# Designing a minibinder against a DUF721 domain-containing protein from Acididesulfobacter

Target sequence: MKTAYPKNLQENLSKNLPTNLKDILSDILKNKLKISDYDTLLLTTNWIDICGKDLGGKTKPKYIRGKTLTVFTDSPVLSFELNFLKDEFIQKINDYLTKLNENHREADNITDIKFKNVDY

Starting binder: SKRSQLLVEVLAKIIAKAFELADFKKKGNYYEVVKAGMEIVPLLKELAKLDRGYARQLANAVFENMMEAALKAGDKKLYEEQKRRKKEWFAKN

Predicted starting complex, target first:
């Protein structure tokens, strides 16, 4: 099944969910998430679109603390390789968040990514 | 924070399953609506640890969608089962 991740989560909730689910989830997103949490949710729900199918299937964004995004990887080799590409990813992620989160300001940009290998 | 991380993780899972539920509902796959709703229910228990009020609102909506799907499938036994599960969930959460 081909699944397109939504670029605007609020719009997709509005168009695609039963009214009672839509209203409650929309209210949570508006009232319970600080900007870094909402940004993390956007990254999580759109990760394949951001990274591509292969890399997106081997990595998972977990949280933003300060201005550092933590991304889990499934191997130490991948973590090492991604560190060489870190600046490109940072720019791509910030461009994505700026376009899709109207409340994301330049001060909210991430400045670093921490790639962490998770044992399987 | 740890609480904030947990909230984001559980919400992402709930939203993904809610889209699946809605797609099944649109296609008339009523048994799959109930199945998707039952996969959301344990996530609502986790959400209740973080925000009981929103968890209870979502639980009511999820169970109502499953009960509606059971009626549309013509399966009174499944409807009564979801009604019982709803009562038990709210007694515990």
């Amino acid at each position: 099944m081909k699944t397109a991740y939504p670029k605007n989560l609020q719009e997709n909730l509005s168009k695609n969910l039963p009214t009672n689910l839509k209203d409650i989830l929309s209210d949570i997103l508006k009232n319970k998430l600080k900007i870094s949490d909402y940004d993390t949710l956007l990254l999580t729900t759109n990760w394949i679109d951001i990274c591509g199918k292969d890399l997106g299937g081997k990595t998972k964004p977990k949280y933003i603390r300060g201005k550092t995004l933590t991304v889990f990887t499934d191997s130490p080799v991948l973590s090492f390789e991604l560190n060489f590409l870190k600046d490109e990813f940072i720019q791509k992620i910030n461009d994505y968040l700026t376009k899709l989160n109207e409340n994301h300001r330049e001060a909210d940009n991430i400045t670093d990514i921490k790639f962490k290998n998770v044992d399987y | 924070s740890k609480r904030s991380q947990l909230l984001v993780e559980v919400l992402a899972k709930i939203i993904a399953k809610a889209f699946e539920l809605a797609d099944f509902k649109k296609k008339g796959n009523y048994y799959e609506v109930v199945k998707a709703g039952m996969e959301i229910v344990p996530l609502l228990k986790e959400l209740a640890k973080l925000d009981r009020g929103y968890a209870r609102q979502l639980a009511n909506a999820v169970f109502e969608n499953m009960m509606e799907a059971a009626l549309k499938a013509g399966d009174k036994k499944l409807y009564e089962e979801q009604k019982r599960r709803k009562k038990e969930w709210f007694a515990k959460n």

All structures and binding effects described here are computer predictions, not measurements.

## Step 1: K25→R

Q: Binder K25, in helix 1, only grazes target P18. What does arginine do there?

A: The mutation is predicted to be harmless but no help, so the starting binder remains the template, the best design so far. R25 rests against target P18 while binder A18 loses target L17, possibly an even trade.

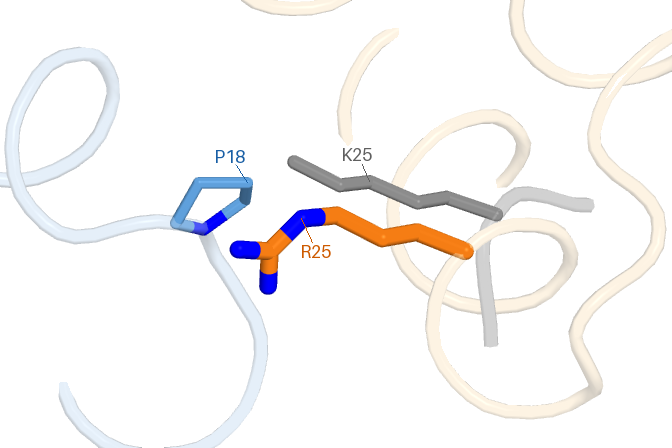
K25→R beside target P18, with the old side chain gray, the new one orange and target residues blue. The close-ups each come from a single predicted structure, whose polar contacts are dashed; the text counts only contacts that most of the models share.

## Step 2: A18→E, F19→L, L58→I, A61→E

Q: Binder A18 touches target L17, and F19 covers target L9, N12, L13, N16 and L17. In helix 3, L58 meets target I24 and L25, and A61 target N20 and L21. How does changing all four fare?

A: Predicted affinity is far lower. L19 keeps only target N16 and L17, E18 and I58 shift onto target L21, and E61 makes little contact. Two carboxylates near a hydrophobic surface may be costly, though no mutation is isolated.

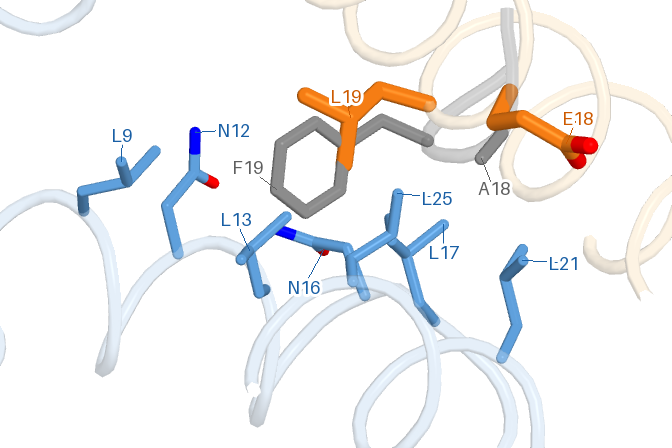
F19→L and A18→E near target L9, L13, L17 and L21.

## Step 3: E9→H, A18→G, K25→R, V62→P

Q: Binder E9 forms a salt bridge with target K62 and A18 touches target L17, while K25 and V62 brush target P18 and L21, respectively. What follows these mutations?

A: The design ranks far lower, with no reliable placement on the target. Histidine gives up the negative charge, and glycine and proline may unsettle helices 1 and 3.

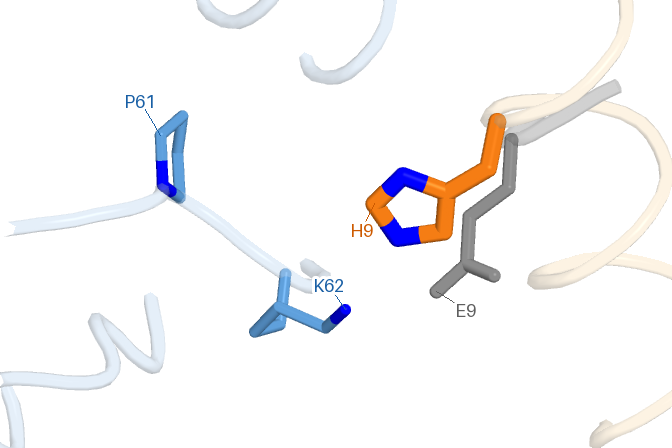
E9→H beside target P61 and K62.

## Step 4: A22→V, N65→E, M67→K, Q82→F

Q: Binder A22 touches target L17, and N65 lies against target P18 and hydrogen-bonds to N20. M67 and Q82 make no lasting contact. What happens?

A: The modelled interaction gets weaker. V22 reaches target N16, L17 and P18, but binder A18 loses L17 and E65 lacks the bond to target N20. Those losses may outweigh the added packing.

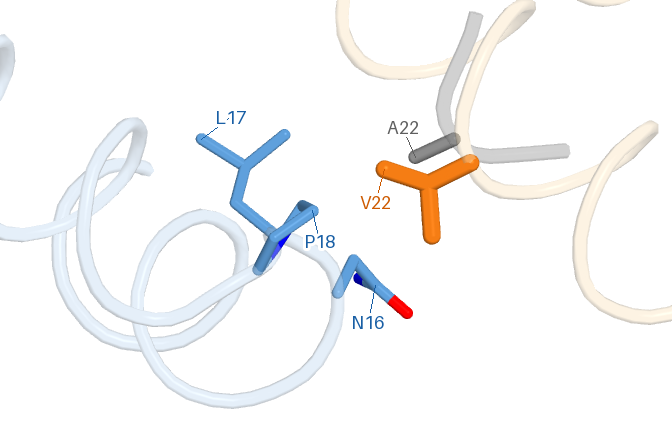
A22→V near target N16, L17 and P18.

## Step 5: Q5→D

Q: Binder Q5, early in helix 1, leans on target Y63. What does a negative charge do here?

A: It is predicted to stabilize the complex, and this design becomes the template. D5 keeps target Y63 and adds a salt bridge to R65. That pairing probably outweighs the nearby like charge of target D37 and two lost contacts, binder S4 with target D37 and binder I15 with target L9.

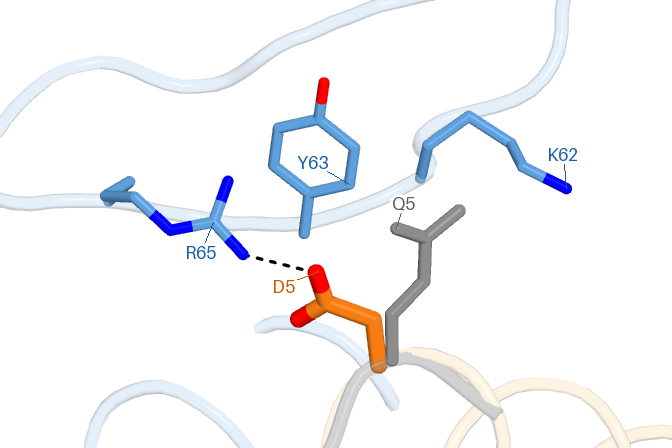
Q5→D beside target K62, Y63 and R65.

## Step 6: D5→W, E9→W, I15→E, K26→S

Q: Binder D5 and E9 pair with target R65 and K62, I15 sits against target L25 and L41, and K26 has no regular partner. How do these replacements rank?

A: Far lower, and the model cannot dock the binder with confidence. Removing both acids while putting a charge among leucines is a plausible cause.

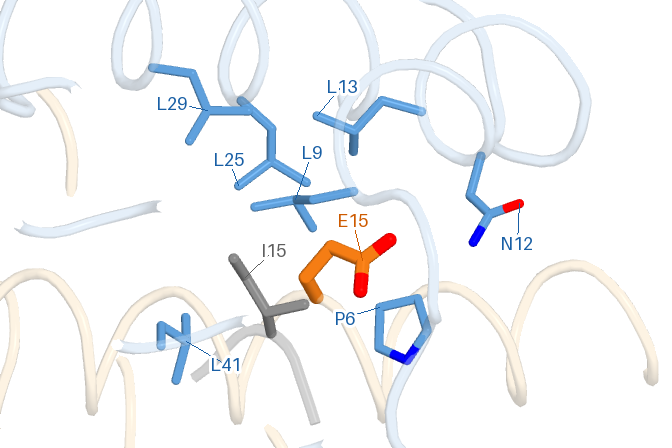
I15→E among target L9, L13, L25, L29 and L41.

## Step 7: F19→L, A22→G, E32→K, N65→Q

Q: Binder F19 spans target Y5, N12, L13, N16 and L17, A22 touches target L17, and N65 engages target P18 and N20. E32 has no stable contact. What is the effect?

A: Predicted affinity is higher, and all four mutations enter the template. L19 retains target N12 and L17, G22 skims N16 and P18, and Q65 preserves both of N65's contacts. Binder L21 gains target P18, and binder K26 hydrogen-bonds to target N16 and the K15 backbone.

Smaller side chains may let helix 1 settle closer. F19→L also appeared in step 2, so it cannot be credited alone.

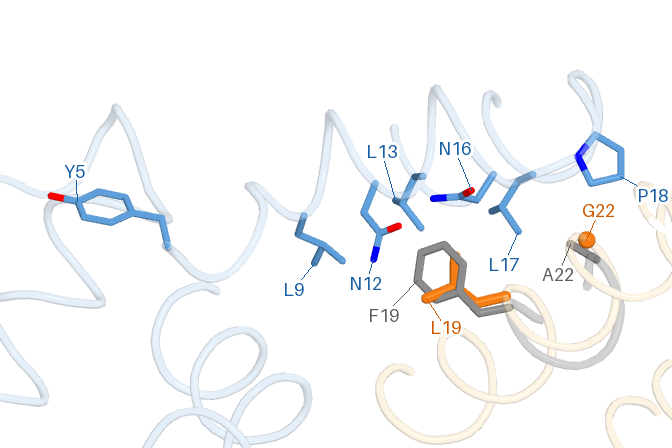
F19→L and A22→G near target N12, N16, L17 and P18.

## Step 8: S4→M, L47→M, W89→F

Q: Binder S4 now scarcely reaches target D37, and neither L47 nor W89 holds a target contact. What do these swaps bring?

A: The modelled interaction gets stronger, making this the new template. M4 lies against target K32, M47 grazes target I28, and F89 has no partner. Binder L7 moves from target L33 to K32, and the A61 backbone bonds to target N20. Binder L11 loses target L33, and E9 loses a salt bridge to target K60.

Nonpolar packing along target K32's long side chain may help, though the three mutations are not separated.

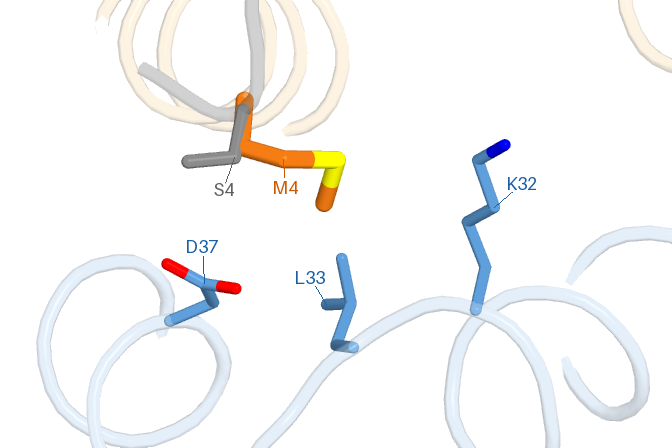
S4→M near target K32, L33 and D37.

## Step 9: F63→Y

Q: Binder F63, in helix 3, has no consistent target contact. Does adding a hydroxyl matter?

A: The rank is essentially unchanged, and the template stays. Y63 of the binder finds no partner either, which probably explains why.

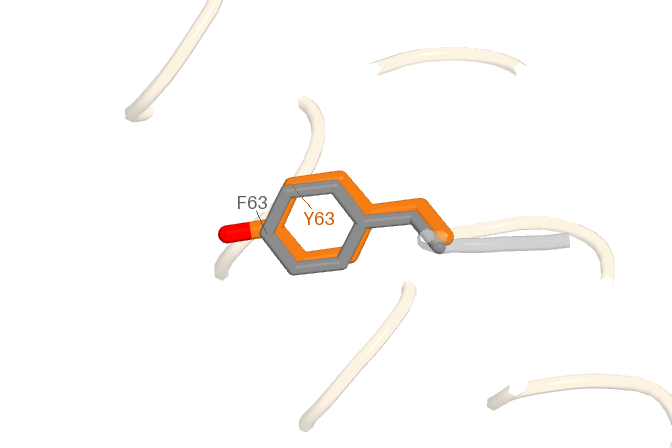
F63→Y, with no target residue close enough to draw.

## Step 10: A16→P

Q: Binder A16 lies within helix 1, without a lasting target contact. What does proline do?

A: It is predicted to be harmless, though it is not carried forward. P16 gains no contact, and binder L21 loses target P18. Proline usually strains a helix, and the contacts do not explain this tolerance.

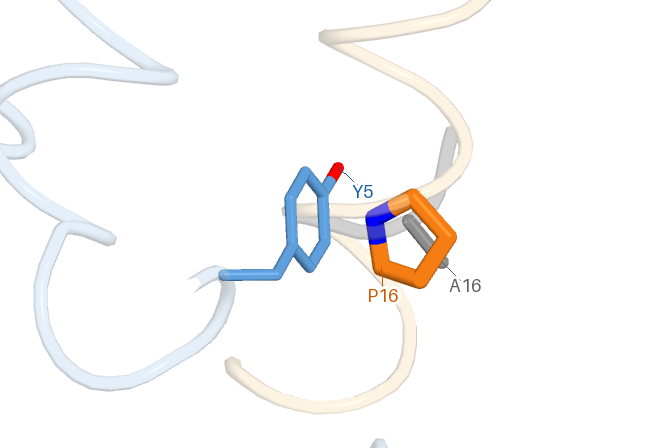
A16→P near target Y5.

## Step 11: D5→Q, M38→E, A73→S, Q82→F

Q: Binder D5 touches target Y63 and pairs with R65, while M38, A73 and Q82 have no regular target partners. How does this set fare?

A: It is predicted to destabilize the complex. Q5 keeps target Y63 but not the salt bridge, a likely cause given step 5. Binder A61's backbone bond to target N20 also goes, while M4 and D51 add packing on target D37 and K32, respectively.

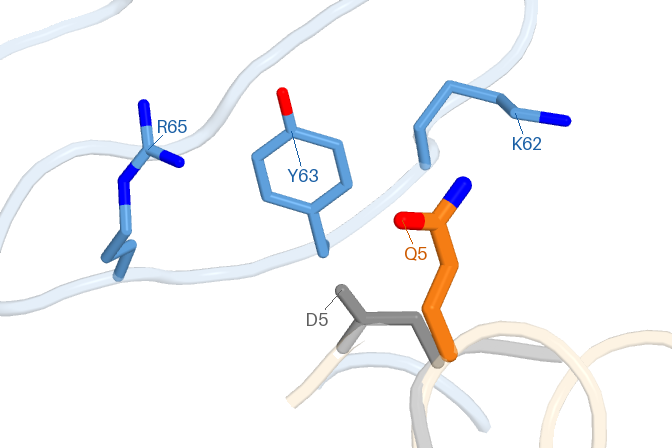
D5→Q beside target K62, Y63 and R65.

## Step 12: S1→D, I15→F, Q57→E

Q: Binder S1 brushes target R65, I15 nestles against target L9, L25 and L41, and Q57 touches target I24. What changes?

A: This design ranks lower. D1 and E57 keep the old contacts, but F15 loses target L41, and binder M4 moves from target K32 to D37. A flat ring may fit these leucines less well than branched isoleucine.

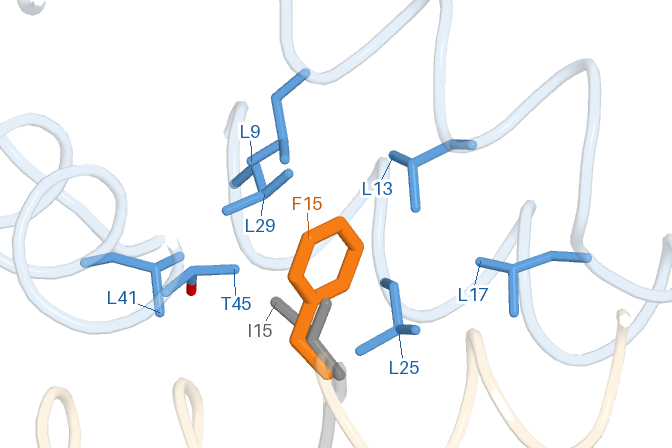
I15→F among target L9, L25 and L41.

## Step 13: M4→K, D5→Q, A18→L, K76→L

Q: Binder M4 rests on target K32, D5 engages target Y63 and R65, and A18 skims target L17 and L25. K76 holds no contact. What is the result?

A: The combination is predicted to be very harmful. K4 gains a salt bridge to target D37 and a hydrogen bond to the K32 backbone, and L18 meets target L21 and L25. However, Q5 lacks the R65 bridge, and binder L7, L21 and A61 each lose an interaction. Bulk at position 18 may push the helices out of place.

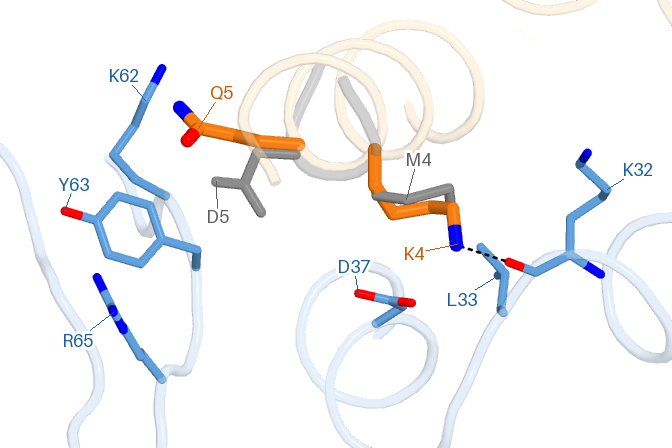
M4→K and D5→Q near target K32, D37, Y63 and R65.

## Step 14: D5→N, V8→M, E9→P, A61→F

Q: Binder D5 and E9 pair with target R65 and K62, V8 fits against target D37, T40 and L41, and A61 against target N20 and L21. How do these substitutions do?

A: Predicted affinity is much lower, and no dependable binding arrangement emerges. Both acids are gone, and larger side chains may crowd two snug sites.

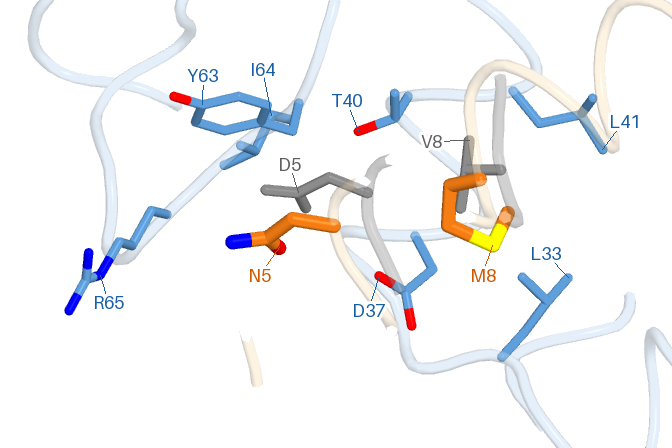
V8→M and D5→N near target D37, T40, L41 and R65.

## Step 15: K45→E, F63→Y, N93→H

Q: Binder K45, F63 and N93 all lack steady target contacts. Does changing them together matter?

A: The modelled interaction stays about level, and the template is kept. None gains a partner, which likely explains the result, although binder A61 loses its backbone bond to target N20.

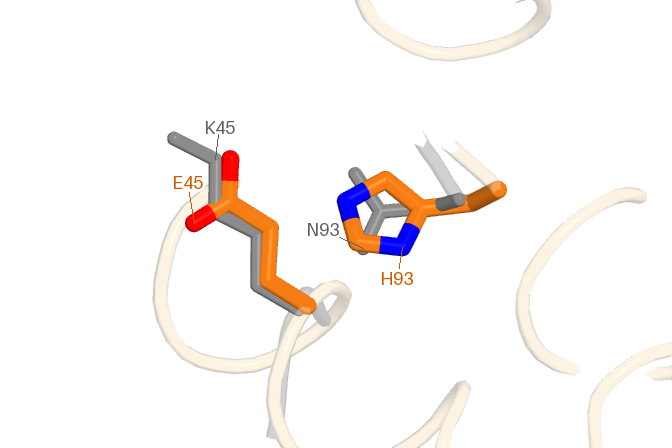
K45→E and N93→H, with no target residue close enough to draw.

## Step 16: L11→A, A12→I, L21→V, G22→D

Q: Binder L11, A12 and L21 touch target I28, T44 and P18, respectively, and G22 skims target N16 and P18. What happens when all four change?

A: The design ranks far lower, and the binder shifts position. A11 meets target L29, I12 target L41 and T44, and V21 target L21. D22 touches target N20 and L21 and bonds to the L21 and K22 backbone. Binder M4 and L7 lose target K32, and D5 loses target Y63. The altered side-chain sizes probably no longer suit the original fit.

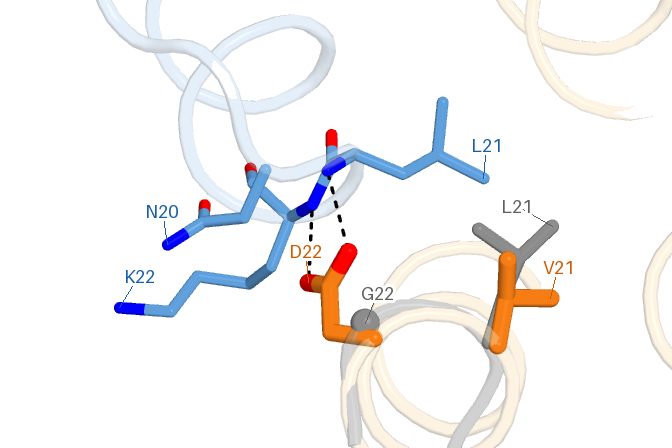
G22→D and L21→V near target N20, L21 and K22, with the old binder overlaid on the new pose.

## The final design

The best design comes from step 8 and carries Q5→D, F19→L, A22→G, E32→K, N65→Q, S4→M, L47→M and W89→F. It ranks far higher than the start, with a confidently predicted interface.

Final sequence: SKRMDLLVEVLAKIIAKALELGDFKKKGNYYKVVKAGMEIVPLLKEMAKLDRGYARQLANAVFEQMMEAALKAGDKKLYEEQKRRKKEFFAKN

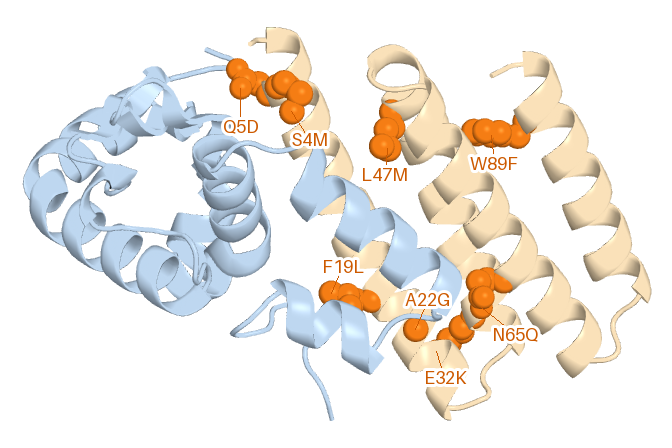
The final complex, with the target pale blue, the binder pale orange and side chains that differ from the start as orange spheres.

## What this target wants

The predictions favor acids at binder positions 5 and 9, facing target R65 and K62. D5 has the clearest support, since it helps on its own.

They also favor an aliphatic face on helix 1: M4 and L7 on target K32, V8 on L41, L11 on I28, A12 on T44, I15 among L9, L25 and L41, L19 on L17, and L21 on P18. Helix 3 covers target I24, L25 and I28 with Y54, Q57 and L58.

Polar contacts line the edges. Binder K26 bonds to target K15 and N16, D51 to target K32, and Y54 to target D27. Binder E64, Q65 and the A61 backbone all bond to target N20.

The predictions argue against losing the two acids, putting charge or a ring at binder position 15, or enlarging the small residues at 12, 18, 22 and 61. Each of these warnings comes from combined mutations, so the blame on any one position is tentative.